The target is a flavodoxin from Erysipelotrichaceae, numbered sequentially here as is the binder: MSILVSYFSTGGVTANAAKKIAAVTGGRIFEIEPEIPYSFKDLDWMDSHSRSTLESKDPNAKVALKKLPNLIGVKTLFVGFPVWWYTCPKIIDTFLASLNLKGIQVIPFCTSGGTPLQTCEKKMKASNPGLDWKPGLRLTASTTLEQIRAWIDSLNLA
The starting binder is a nanobody: QVQLQESGGGLVQAGGSLRLSCTTSGLTLRNYWASWFRQAPGEEREFVGAISPIGGSTDYADSVKGRFTISRDNAKNTFYLQMNSLKTEDTAVYYCAAKNPEYKGNRDYYDYWGQGTQVTVSS

Structure prediction before any mutation:
Amino acid sequence: MSILVSYFSTGGVTANAAKKIAAVTGGRIFEIEPEIPYSFKDLDWMDSHSRSTLESKDPNAKVALKKLPNLIGVKTLFVGFPVWWYTCPKIIDTFLASLNLKGIQVIPFCTSGGTPLQTCEKKMKASNPGLDWKPGLRLTASTTLEQIRAWIDSLNLA
Amino acid sequence: QVQLQESGGGLVQAGGSLRLSCTTSGLTLRNYWASWFRQAPGEEREFVGAISPIGGSTDYADSVKGRFTISRDNAKNTFYLQMNSLKTEDTAVYYCAAKNPEYKGNRDYYDYWGQGTQVTVSS
């Protein structure tokens, strides 16, 4: 299986987006998990002292990972996340930095309340300039498998 | 199918009180950020207040602070707006809204909206 669909999700929205991409591509799914799970209090974005808020303010934050995927045979990595404060959560930066991605196409996808993926792509590309980034997609609950297929076809991965 | 339905609107004299309810179905409210908005005729919709999924944090517009209180009953999939010391300028259609907290940092964008309930404050 040459396609790995990885994602971070705290409430299932991004997990469902990843499942749709896996259904279209036949790719294997990998959940990006912190070693210490986020509680509801950790996720309170209106609390200036919550774990997620403190992580967002620290440009050097790293989030310990529960496990890493096996990349043998992988040529394409999808990386999915909910948008946190107009960028990816710090666990995504930690995940990408923890992998050897030479020769692997990296395709972002996100879920958001309205923030376009392009905002996140610019910051992710700046933080990871040596990766083979491909154009991503923002998915919503209404995104169809047909729309995902059209996106994947536009990337010329086959 | 997610549905939000406001109730409790009506006519009230200035200085009075009114309690709005937002009954939700098709979602588990405890997992959602819940908010009230209002829109007076000819004006843009404005934020009134928000409450976090478990109720640990609240935020209110300056125009209603100290007078309005948001609460939630997650067991009944319902959240509320208690409006006290009402003024004629509080006259508006009030909308409830819900947002999945998985994504963060955009106060004004919500996934689900109610149809609105009229509140009219007479002098």
């Amino acid at each position: 299986m040459s396609i790995l669909v990885s994602y971070f999700s705290t409430g299932g929205v991004t997990a469902n987006a990843a499942k749709k991409i896996a259904a279209v591509t036949g790719g294997r799914i990998f959940e990006i998990e912190p070693e210490i799970p986020y509680s509801f209090k950790d996720l309170d974005w209106m609390d200036s002292h919550s774990r997620s808020t403190l992580e967002s303010k620290d440009p050097n934050a790293k989030v310990a990972l529960k496990k890493l995927p096996n990349l043998i045979g992988v040529k394409t990595l999808f990386v999915g996340f909910p948008v946190w404060w107009y960028t990816c959560p710090k666990i995504i930066d930690t995940f990408l930095a923890s992998l050897n991605l030479k020769g692997i196409q990296v395709i972002p996808f996100c879920t958001s309340g309205g923030t376009p993926l392009q905002t996140c792509e610019k910051k992710m590309k700046a933080s990871n300039p040596g990766l083979d980034w491909k154009p991503g997609l923002r998915l919503t609950a209404s995104t169809t498998l047909e729309q995902i297929r059209a996106w994947i076809d536009s990337l010329n991965l086959a | 199918q997610v549905q939000l339905q406001e109730s409790g609107g009506g006519l009230v004299q200035a200085g009075g009180s009114l309690r709005l309810s937002c009954t939700t179905s098709g979602l588990t409210l405890r997992n959602y950020w819940a908010s009230w908005f209002r829109q007076a005729p000819g004006e843009e919709r404005e934020f009134v207040g928000a409450i976090s999924p478990i109720g640990g944090s609240t935020d209110y517009a300056d125009s209603v602070k100290g007078r309005f209180t948001i609460s939630r009953d997650n067991a009944k999939n319902t959240f509320y707006l208690q409006m006290n010391s009402l003024k004629t300028e509080d006259t508006a259609v009030y909308y409830c809204a819900a947002k999945n907290p998985e994504y963060k940092g955009n106060r004004d964008y919500y996934d689900y909206w109610g149809q609105g309930t009229q509140v009219t404050v007479s002098s």
Structures and outcomes alike are computed: each mutant is called better or worse because a model predicts it, not because anyone has measured it.

The first mutant carries E to D at position 102, in CDR3 of the binder, and computed binding goes down. In the starting design, E102 hydrogen-bonds to the target's S9 and T14 and to the backbone of G11, G12, V13 and T14, while its own backbone bonds to W84. No reliable placement is predicted for D102, so its contacts cannot be read. Aspartate keeps the negative charge but is shorter, which may be enough to disturb so crowded a set of bonds. The starting design remains the current lead.

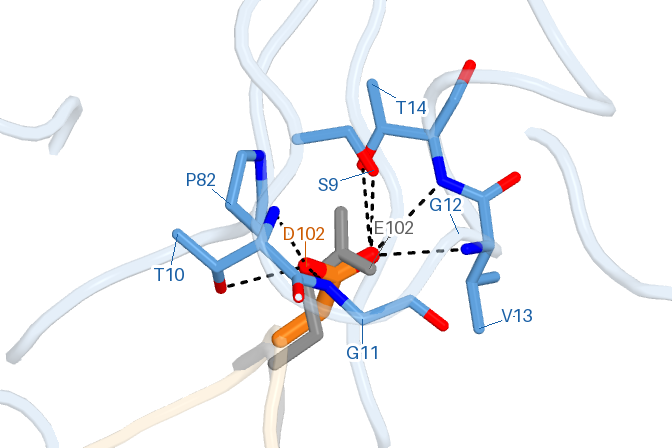
E to D at position 102, with the old side chain in gray, the new one in orange and the target's S9, G11, G12, V13 and T14 among the residues in blue. Dashes in these pictures mark polar contacts in a single prediction; the description keeps to bonds found in a majority of the models.

The same binder position is then changed from E to L, and computed binding goes down by a large margin. L102, too, lacks a trustworthy predicted placement. Leucine is similar in size to glutamate but has neither charge nor hydrogen-bonding groups, so it probably cannot replace the bonds E102 makes to the target's S9, T14 and nearby backbone. E102 stays in the current lead.

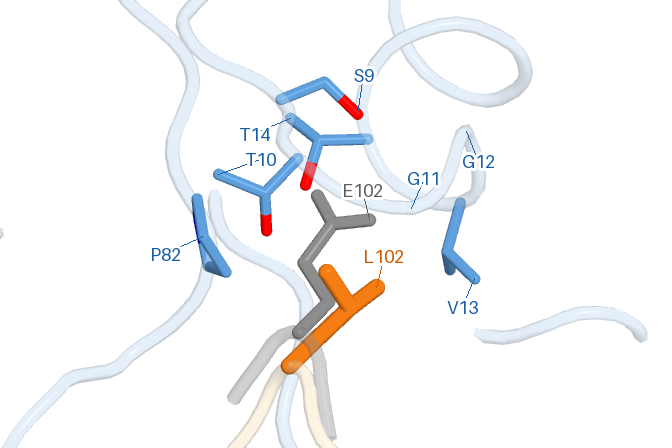
E to L at position 102, beside the target's S9, G11, G12, V13, T14 and P82.

Two CDR3 substitutions come together in the next mutant, K to L at position 104 and Y to E at position 109, and computed binding goes up. K104 packs against the target's L43, W45, S52, W84 and W85 and hydrogen-bonds to the backbone of L43. L104 gives up that bond and the S52 contact but keeps the rest, including backbone pairing with V83 and W85. Y109 only packs on G113 and G114, whereas E109 also reaches T115 and hydrogen-bonds to it and to the backbone of G114 and T115. Glutamate's polar end plausibly suits this exposed backbone, though the pair cannot be separated. Both substitutions enter the current lead.

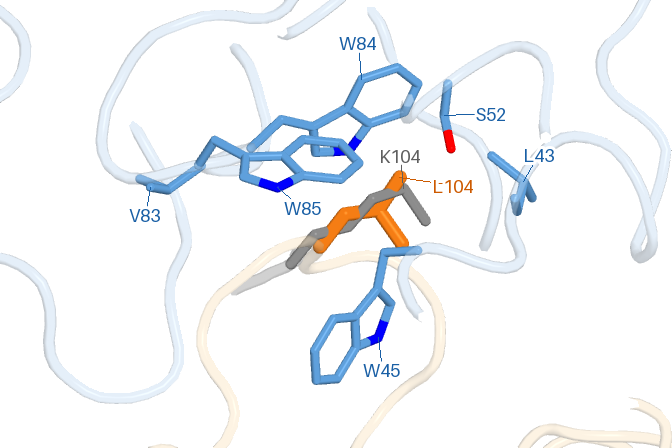
K to L at position 104, beside the target's L43, W45, S52, V83, W84 and W85.

With S to L at position 57 in CDR2 and N to K at position 106 in CDR3, computed binding goes down. S57 hydrogen-bonds to the target's D44; L57 merely packs against it, as a side chain with no polar group would be expected to do. N106 packs on Y86 and hydrogen-bonds to T115, but K106 makes only slight contact with W45 and Y86. Either loss could matter, and the current lead is unchanged.

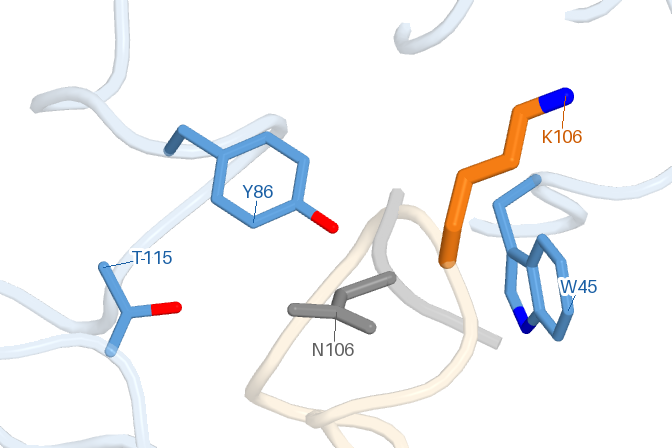
N to K at position 106, beside the target's W45, Y86 and T115.

A single CDR3 substitution, P to F at position 101, follows, and computed binding goes up. P101 has no steady contact with the target, while F101 packs on T10, G11, F40 and L43. The likely reason is that a large aromatic ring covers nonpolar surface that proline leaves bare. The binder's P53, in CDR2, also comes to rest on F40. Since nothing else was changed, the gain belongs to this substitution, and F101 joins the current lead.

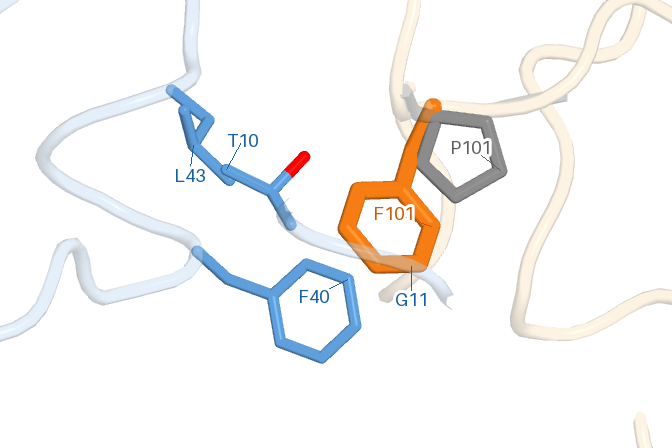
P to F at position 101, beside the target's T10, G11, F40 and L43.

Three CDR3 substitutions, G to K at position 105, N to T at position 106 and D to W at position 111, make up the next mutant, whose computed binding falls a long way. K105 packs on the target's W45 and W85, which G105 only grazes. T106 still packs on Y86 but loses the hydrogen bond N106 makes to it, and W111 has no steady contact, where D111 lightly touched S112 and G113. Elsewhere, P53 leaves F40 and R107 leaves W45. Lysine is far bulkier than glycine, so crowding may contribute, but three changes obscure the cause. None is kept.

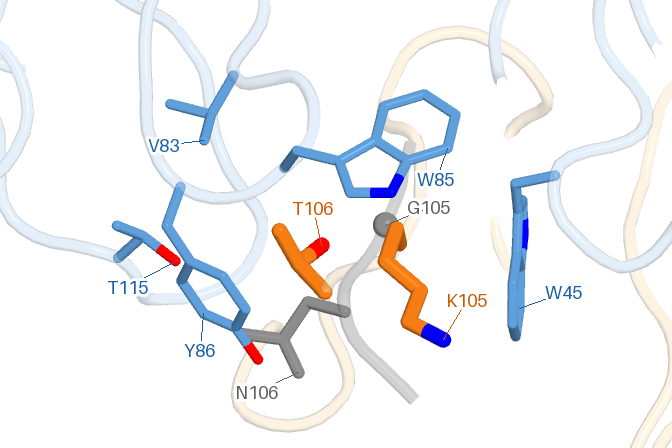
G to K at position 105 and N to T at position 106, beside the target's W45, V83, W85, Y86 and T115.

Next come G to S at position 56, in CDR2, and N to S at position 106, in CDR3, and computed binding stays about level. S56 only grazes the target's D44, where G56 had no steady contact. S106 preserves both the packing on Y86 and the hydrogen bond to it; serine, like asparagine, is small and polar, which may be why the exchange is tolerated. One bond from E109 to the backbone of G114 disappears. The current lead stands.

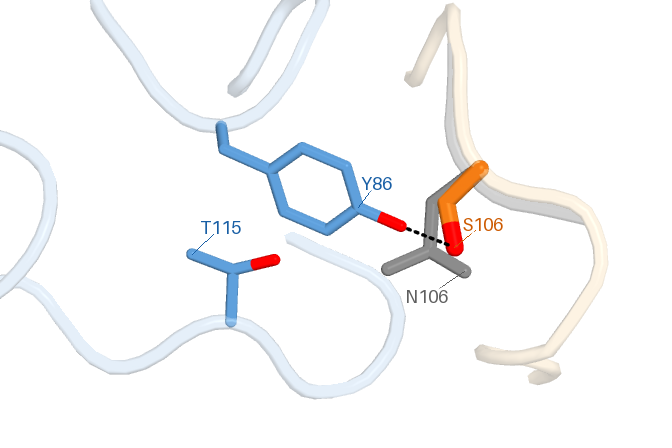
N to S at position 106, beside the target's Y86 and T115.

The mutant with P to F at position 53 in CDR2, and Y to S at position 103 and R to I at position 107 in CDR3, drops sharply in computed binding. F53 loses the contact P53 had with the target's F40. Y103 packs on V13, T111, S112 and G113; S103 instead hydrogen-bonds to the backbone of V83, and is probably too small to fill the space left by the ring. I107 still packs on W45, as R107 did. The drop cannot be assigned to one change, and all three are set aside.

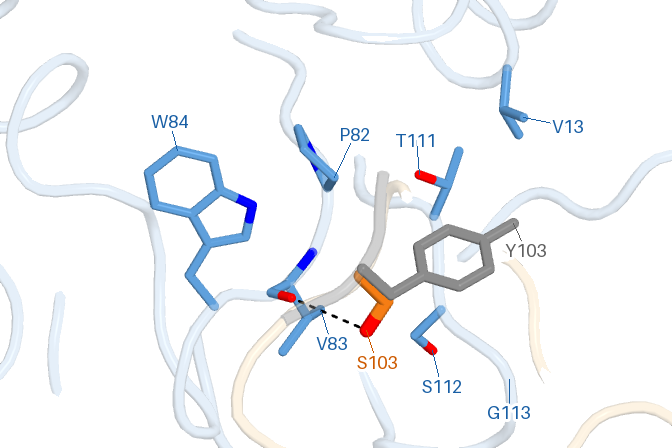
Y to S at position 103, beside the target's V13, P82, V83, W84, T111, S112 and G113.

L to G at position 104 and E to Y at position 109, both in CDR3, leave computed binding about where it was. G104 loses all the side-chain packing of L104 on the target's L43, W45, W84 and W85, yet retains the backbone pairing with V83 and W85. Y109 gives up E109's hydrogen bonds but packs on Y86 as well as G113, G114 and T115. Perhaps the tyrosine's larger surface offsets part of what is lost; the contacts do not settle it. L104 and E109 remain in the current lead.

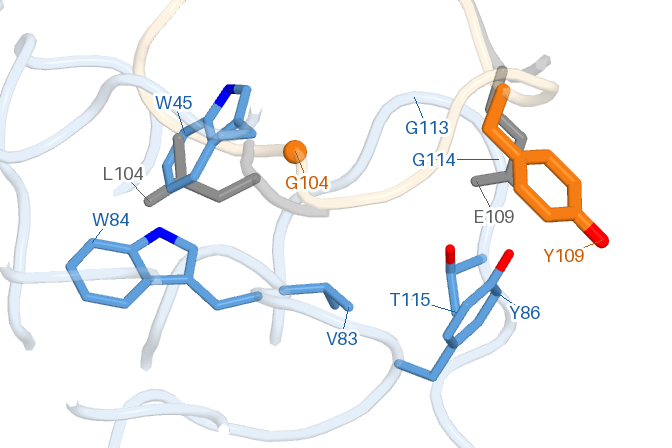
L to G at position 104 and E to Y at position 109, beside the target's W45, V83, W84, Y86, G113, G114 and T115.

W to Y at position 33, in CDR1, is paired with D to E at position 111, in CDR3, and computed binding goes up. W33 packs on the target's D44, W45 and M46. Y33 keeps W45 and M46 and adds hydrogen bonds to the backbone of L43 and W45, which fits a side chain that combines an aromatic ring with a hydroxyl. E111 packs on G113, which D111 barely met. The two effects are not separated, and both substitutions become part of the current lead.

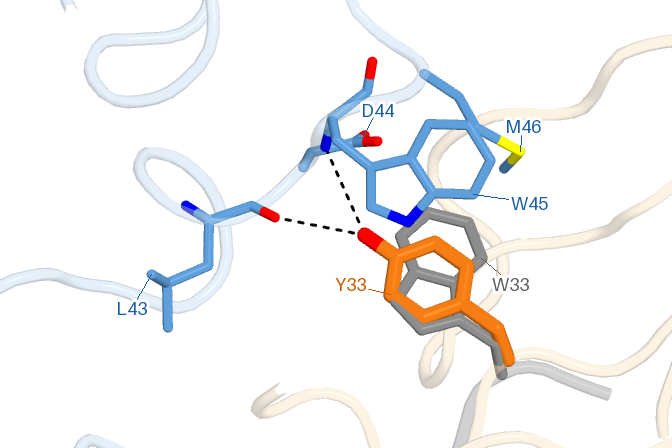
W to Y at position 33, beside the target's L43, D44, W45 and M46.

The following mutant has K to I at position 99, N to H at position 100 and D to Y at position 108, all in CDR3, and computed binding goes up. I99 packs on the target's G113, whereas K99 only brushed W45. H100 keeps N100's contact with V13 and extends to G11, plausibly because its ring is larger. Position 108 has no steady contact before or after. E109 also gains hydrogen bonds to the backbone of G113 and G114. The credit is shared among the three, and this mutant is the new current lead.

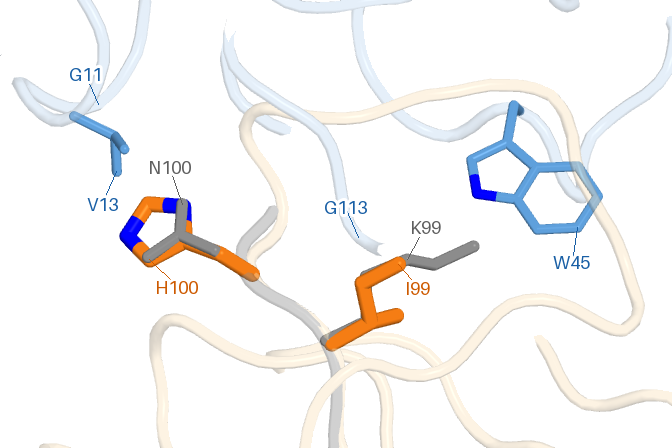
K to I at position 99 and N to H at position 100, beside the target's G11, V13, W45 and G113.

S to R at position 52 in CDR2 is combined with L to I at position 104 and E to D at position 109 in CDR3, and computed binding goes down. The binder's R52 forms a salt bridge with the target's D44, but the bonds from S57 to D44 and from Y33 to the backbone of L43 and W45 vanish. I104 keeps every contact of L104. D109 only skims Y86, G113 and G114, without E109's hydrogen bonds, perhaps because aspartate is shorter. The current lead is retained.

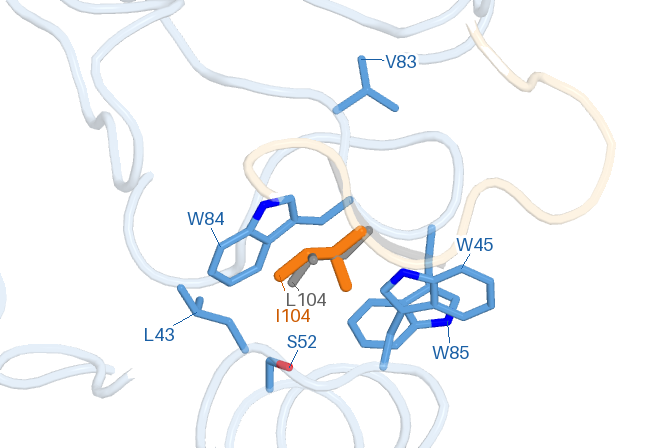
L to I at position 104, beside the target's L43, W45, S52, V83, W84 and W85.

When E becomes R at position 102, in CDR3, computed binding goes down. R102 packs on the target's V13 and keeps the backbone bond to W84, but every side-chain hydrogen bond of E102 is gone. The contacts of I99 with G113 and of H100 with G11 and V13 go too. Reversing the charge probably makes arginine a poor partner for groups that accommodate glutamate. E102 is kept.

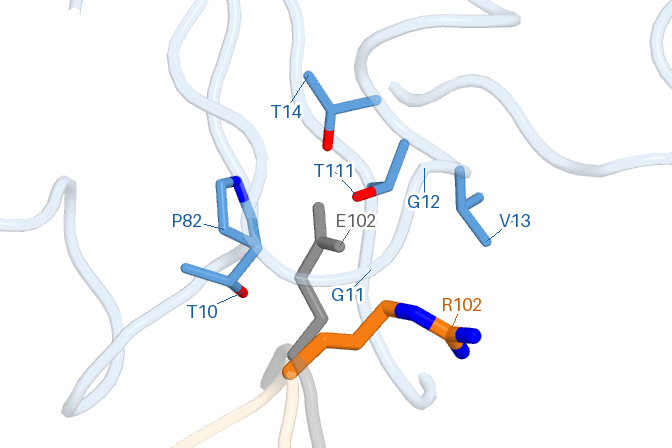
E to R at position 102, beside the target's T10, G11, G12, V13, T14, P82 and T111.

F to Y at position 101 and Y to E at position 103, both in CDR3, lower computed binding. Y101 packs on the same target residues as F101: T10, G11, F40 and L43. E103 gives up Y103's packing on P82, T111 and G113, holds S112, and gains V83 and a hydrogen bond to the backbone of G113. Losing the aromatic ring at 103 may be the larger cost, but the pair is not resolved. Neither substitution is carried forward.

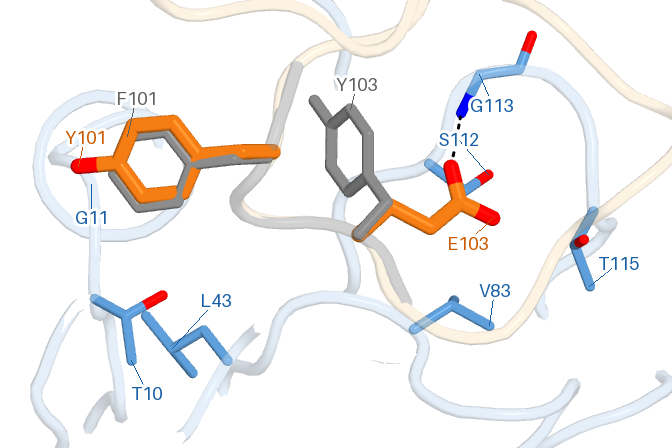
F to Y at position 101 and Y to E at position 103, beside the target's T10, G11, L43, V83, S112, G113 and T115.

Y to H at position 103, G to L at position 105 and R to V at position 107 again fall in CDR3, and computed binding goes down steeply. H103 packs on the target's V13, P82, T111 and S112 and even gains hydrogen bonds to T111 and the backbone of S112. L105 still only grazes W45 and W85, and V107 packs on Y86 instead of W45. The contacts at 103 do not account for the fall; leucine's bulk in place of glycine is one possible cause. The current lead does not change.

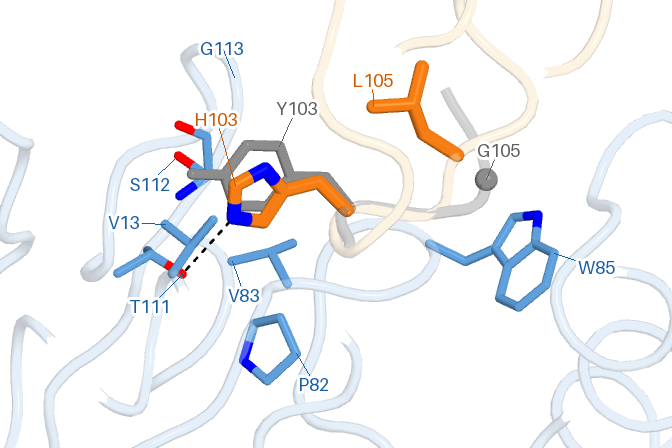
Y to H at position 103 and G to L at position 105, beside the target's V13, P82, V83, W85, T111, S112 and G113.

I to P at position 51, in CDR2, is tried alone, and computed binding goes down. Both I51 and P51 barely meet the target's M46, so direct contact explains little. However, Y33 loses its packing on M46 and its hydrogen bonds to the backbone of L43 and W45. Proline restricts the backbone, which may disturb the neighboring loop indirectly. I51 is retained.

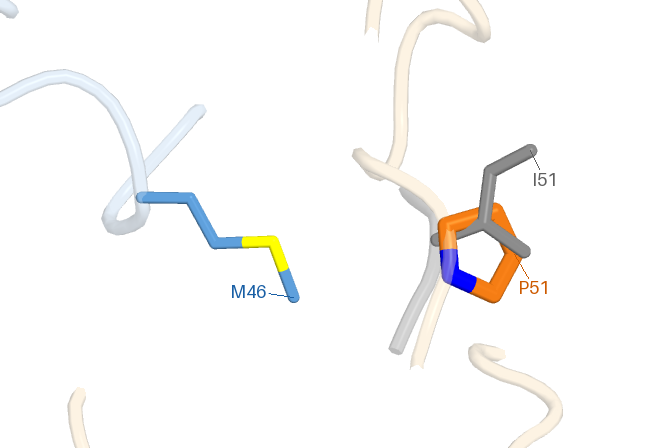
I to P at position 51, beside the target's M46.

Y to P at position 33, in CDR1, and E to R at position 111, in CDR3, together send computed binding far down. P33 only grazes the target's M46, losing Y33's packing on W45 and its hydrogen bonds to the backbone of L43 and W45, as expected of a residue with neither ring nor hydroxyl. R111 has no steady contact, where E111 packed on G113. The shares of the two are unknown, and the current lead keeps Y33 and E111.

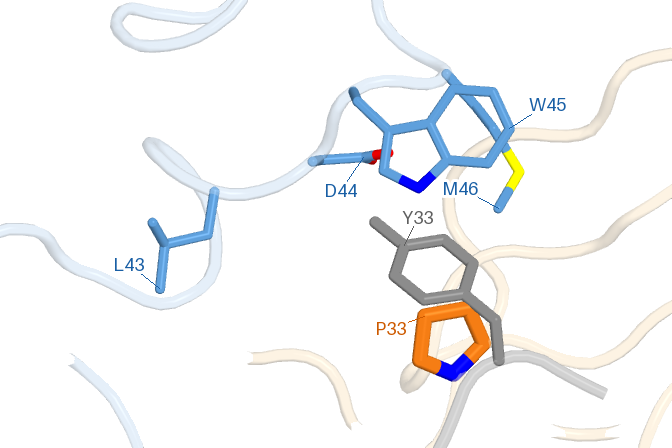
Y to P at position 33, beside the target's L43, D44, W45 and M46.

Y to W at position 103 and L to Y at position 104, adjacent in CDR3, leave computed binding essentially flat. W103 adds packing on the target's V13 and hydrogen bonds to T111, and Y104 adds hydrogen bonds to S52 and the backbone of L43. Against this, I99 leaves G113, F101 leaves L43 and N106 no longer packs on Y86. The losses may cancel the gains, and the substitutions are not adopted.

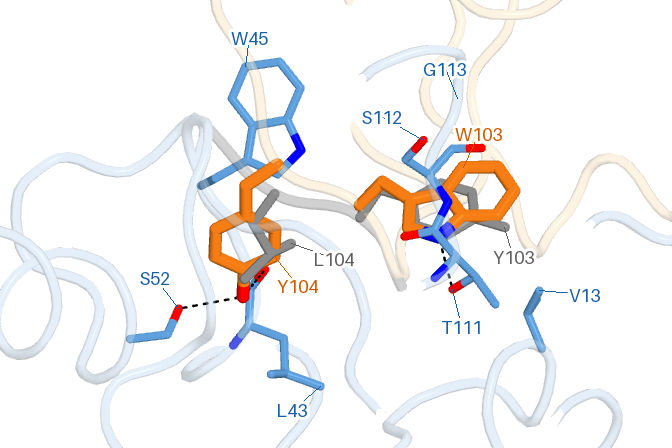
Y to W at position 103 and L to Y at position 104, beside the target's V13, L43, W45, S52, T111, S112 and G113.

The best design overall is therefore the mutant that brought in I99, H100 and Y108, and its computed binding is far above that of the starting nanobody: QVQLQESGGGLVQAGGSLRLSCTTSGLTLRNYYASWFRQAPGEEREFVGAISPIGGSTDYADSVKGRFTISRDNAKNTFYLQMNSLKTEDTAVYYCAAIHFEYLGNRYEYEYWGQGTQVTVSS

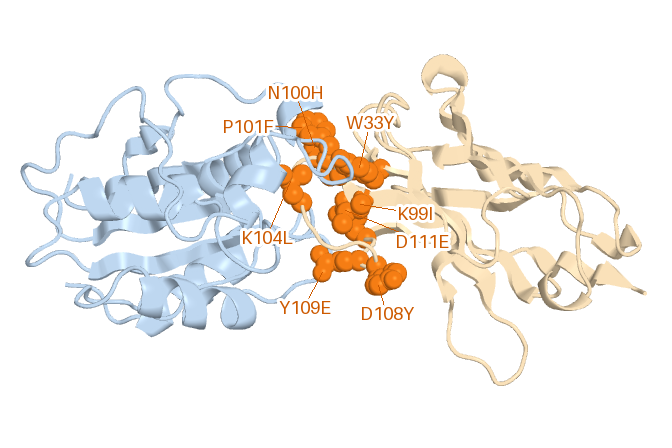
The whole final complex, with the target in pale blue, the binder in pale orange and the side chains that differ from the start as orange spheres.

What the predictions favor for this flavodoxin is a CDR3 that places a glutamate at 102 among S9, G11, G12, V13 and T14 of the target. This is the clearest lesson, since aspartate, leucine and arginine each lower computed binding when tried alone. Phenylalanine at 101 is also supported on its own, as a nonpolar cover for T10, G11, F40 and L43; proline there leaves that surface unused.

Other preferences are less certain because edits came together. Position 103 seems to want a large aromatic side chain: tyrosine and tryptophan hold up, while the mutants with serine, glutamate or histidine there all decline. Tyrosine at 33 suits the stretch from L43 to M46, and proline at 33 is best avoided, as it is at 51. Glutamate at 109 suits the backbone from G113 to T115, although tyrosine can stand in when 104 changes too. Position 104 tolerates varied side chains while its backbone pairing with V83 and W85 persists. At 106, a small polar residue able to bond to Y86 looks safer than lysine. Glycine at 105 and arginine at 107 are prudent to keep, since every mutant that replaces either one falls far, always with other changes present. Finally, an added contact is no guarantee: neither the salt bridge from arginine at 52 nor the extra bonds from tryptophan at 103 and tyrosine at 104 come with a gain in computed binding.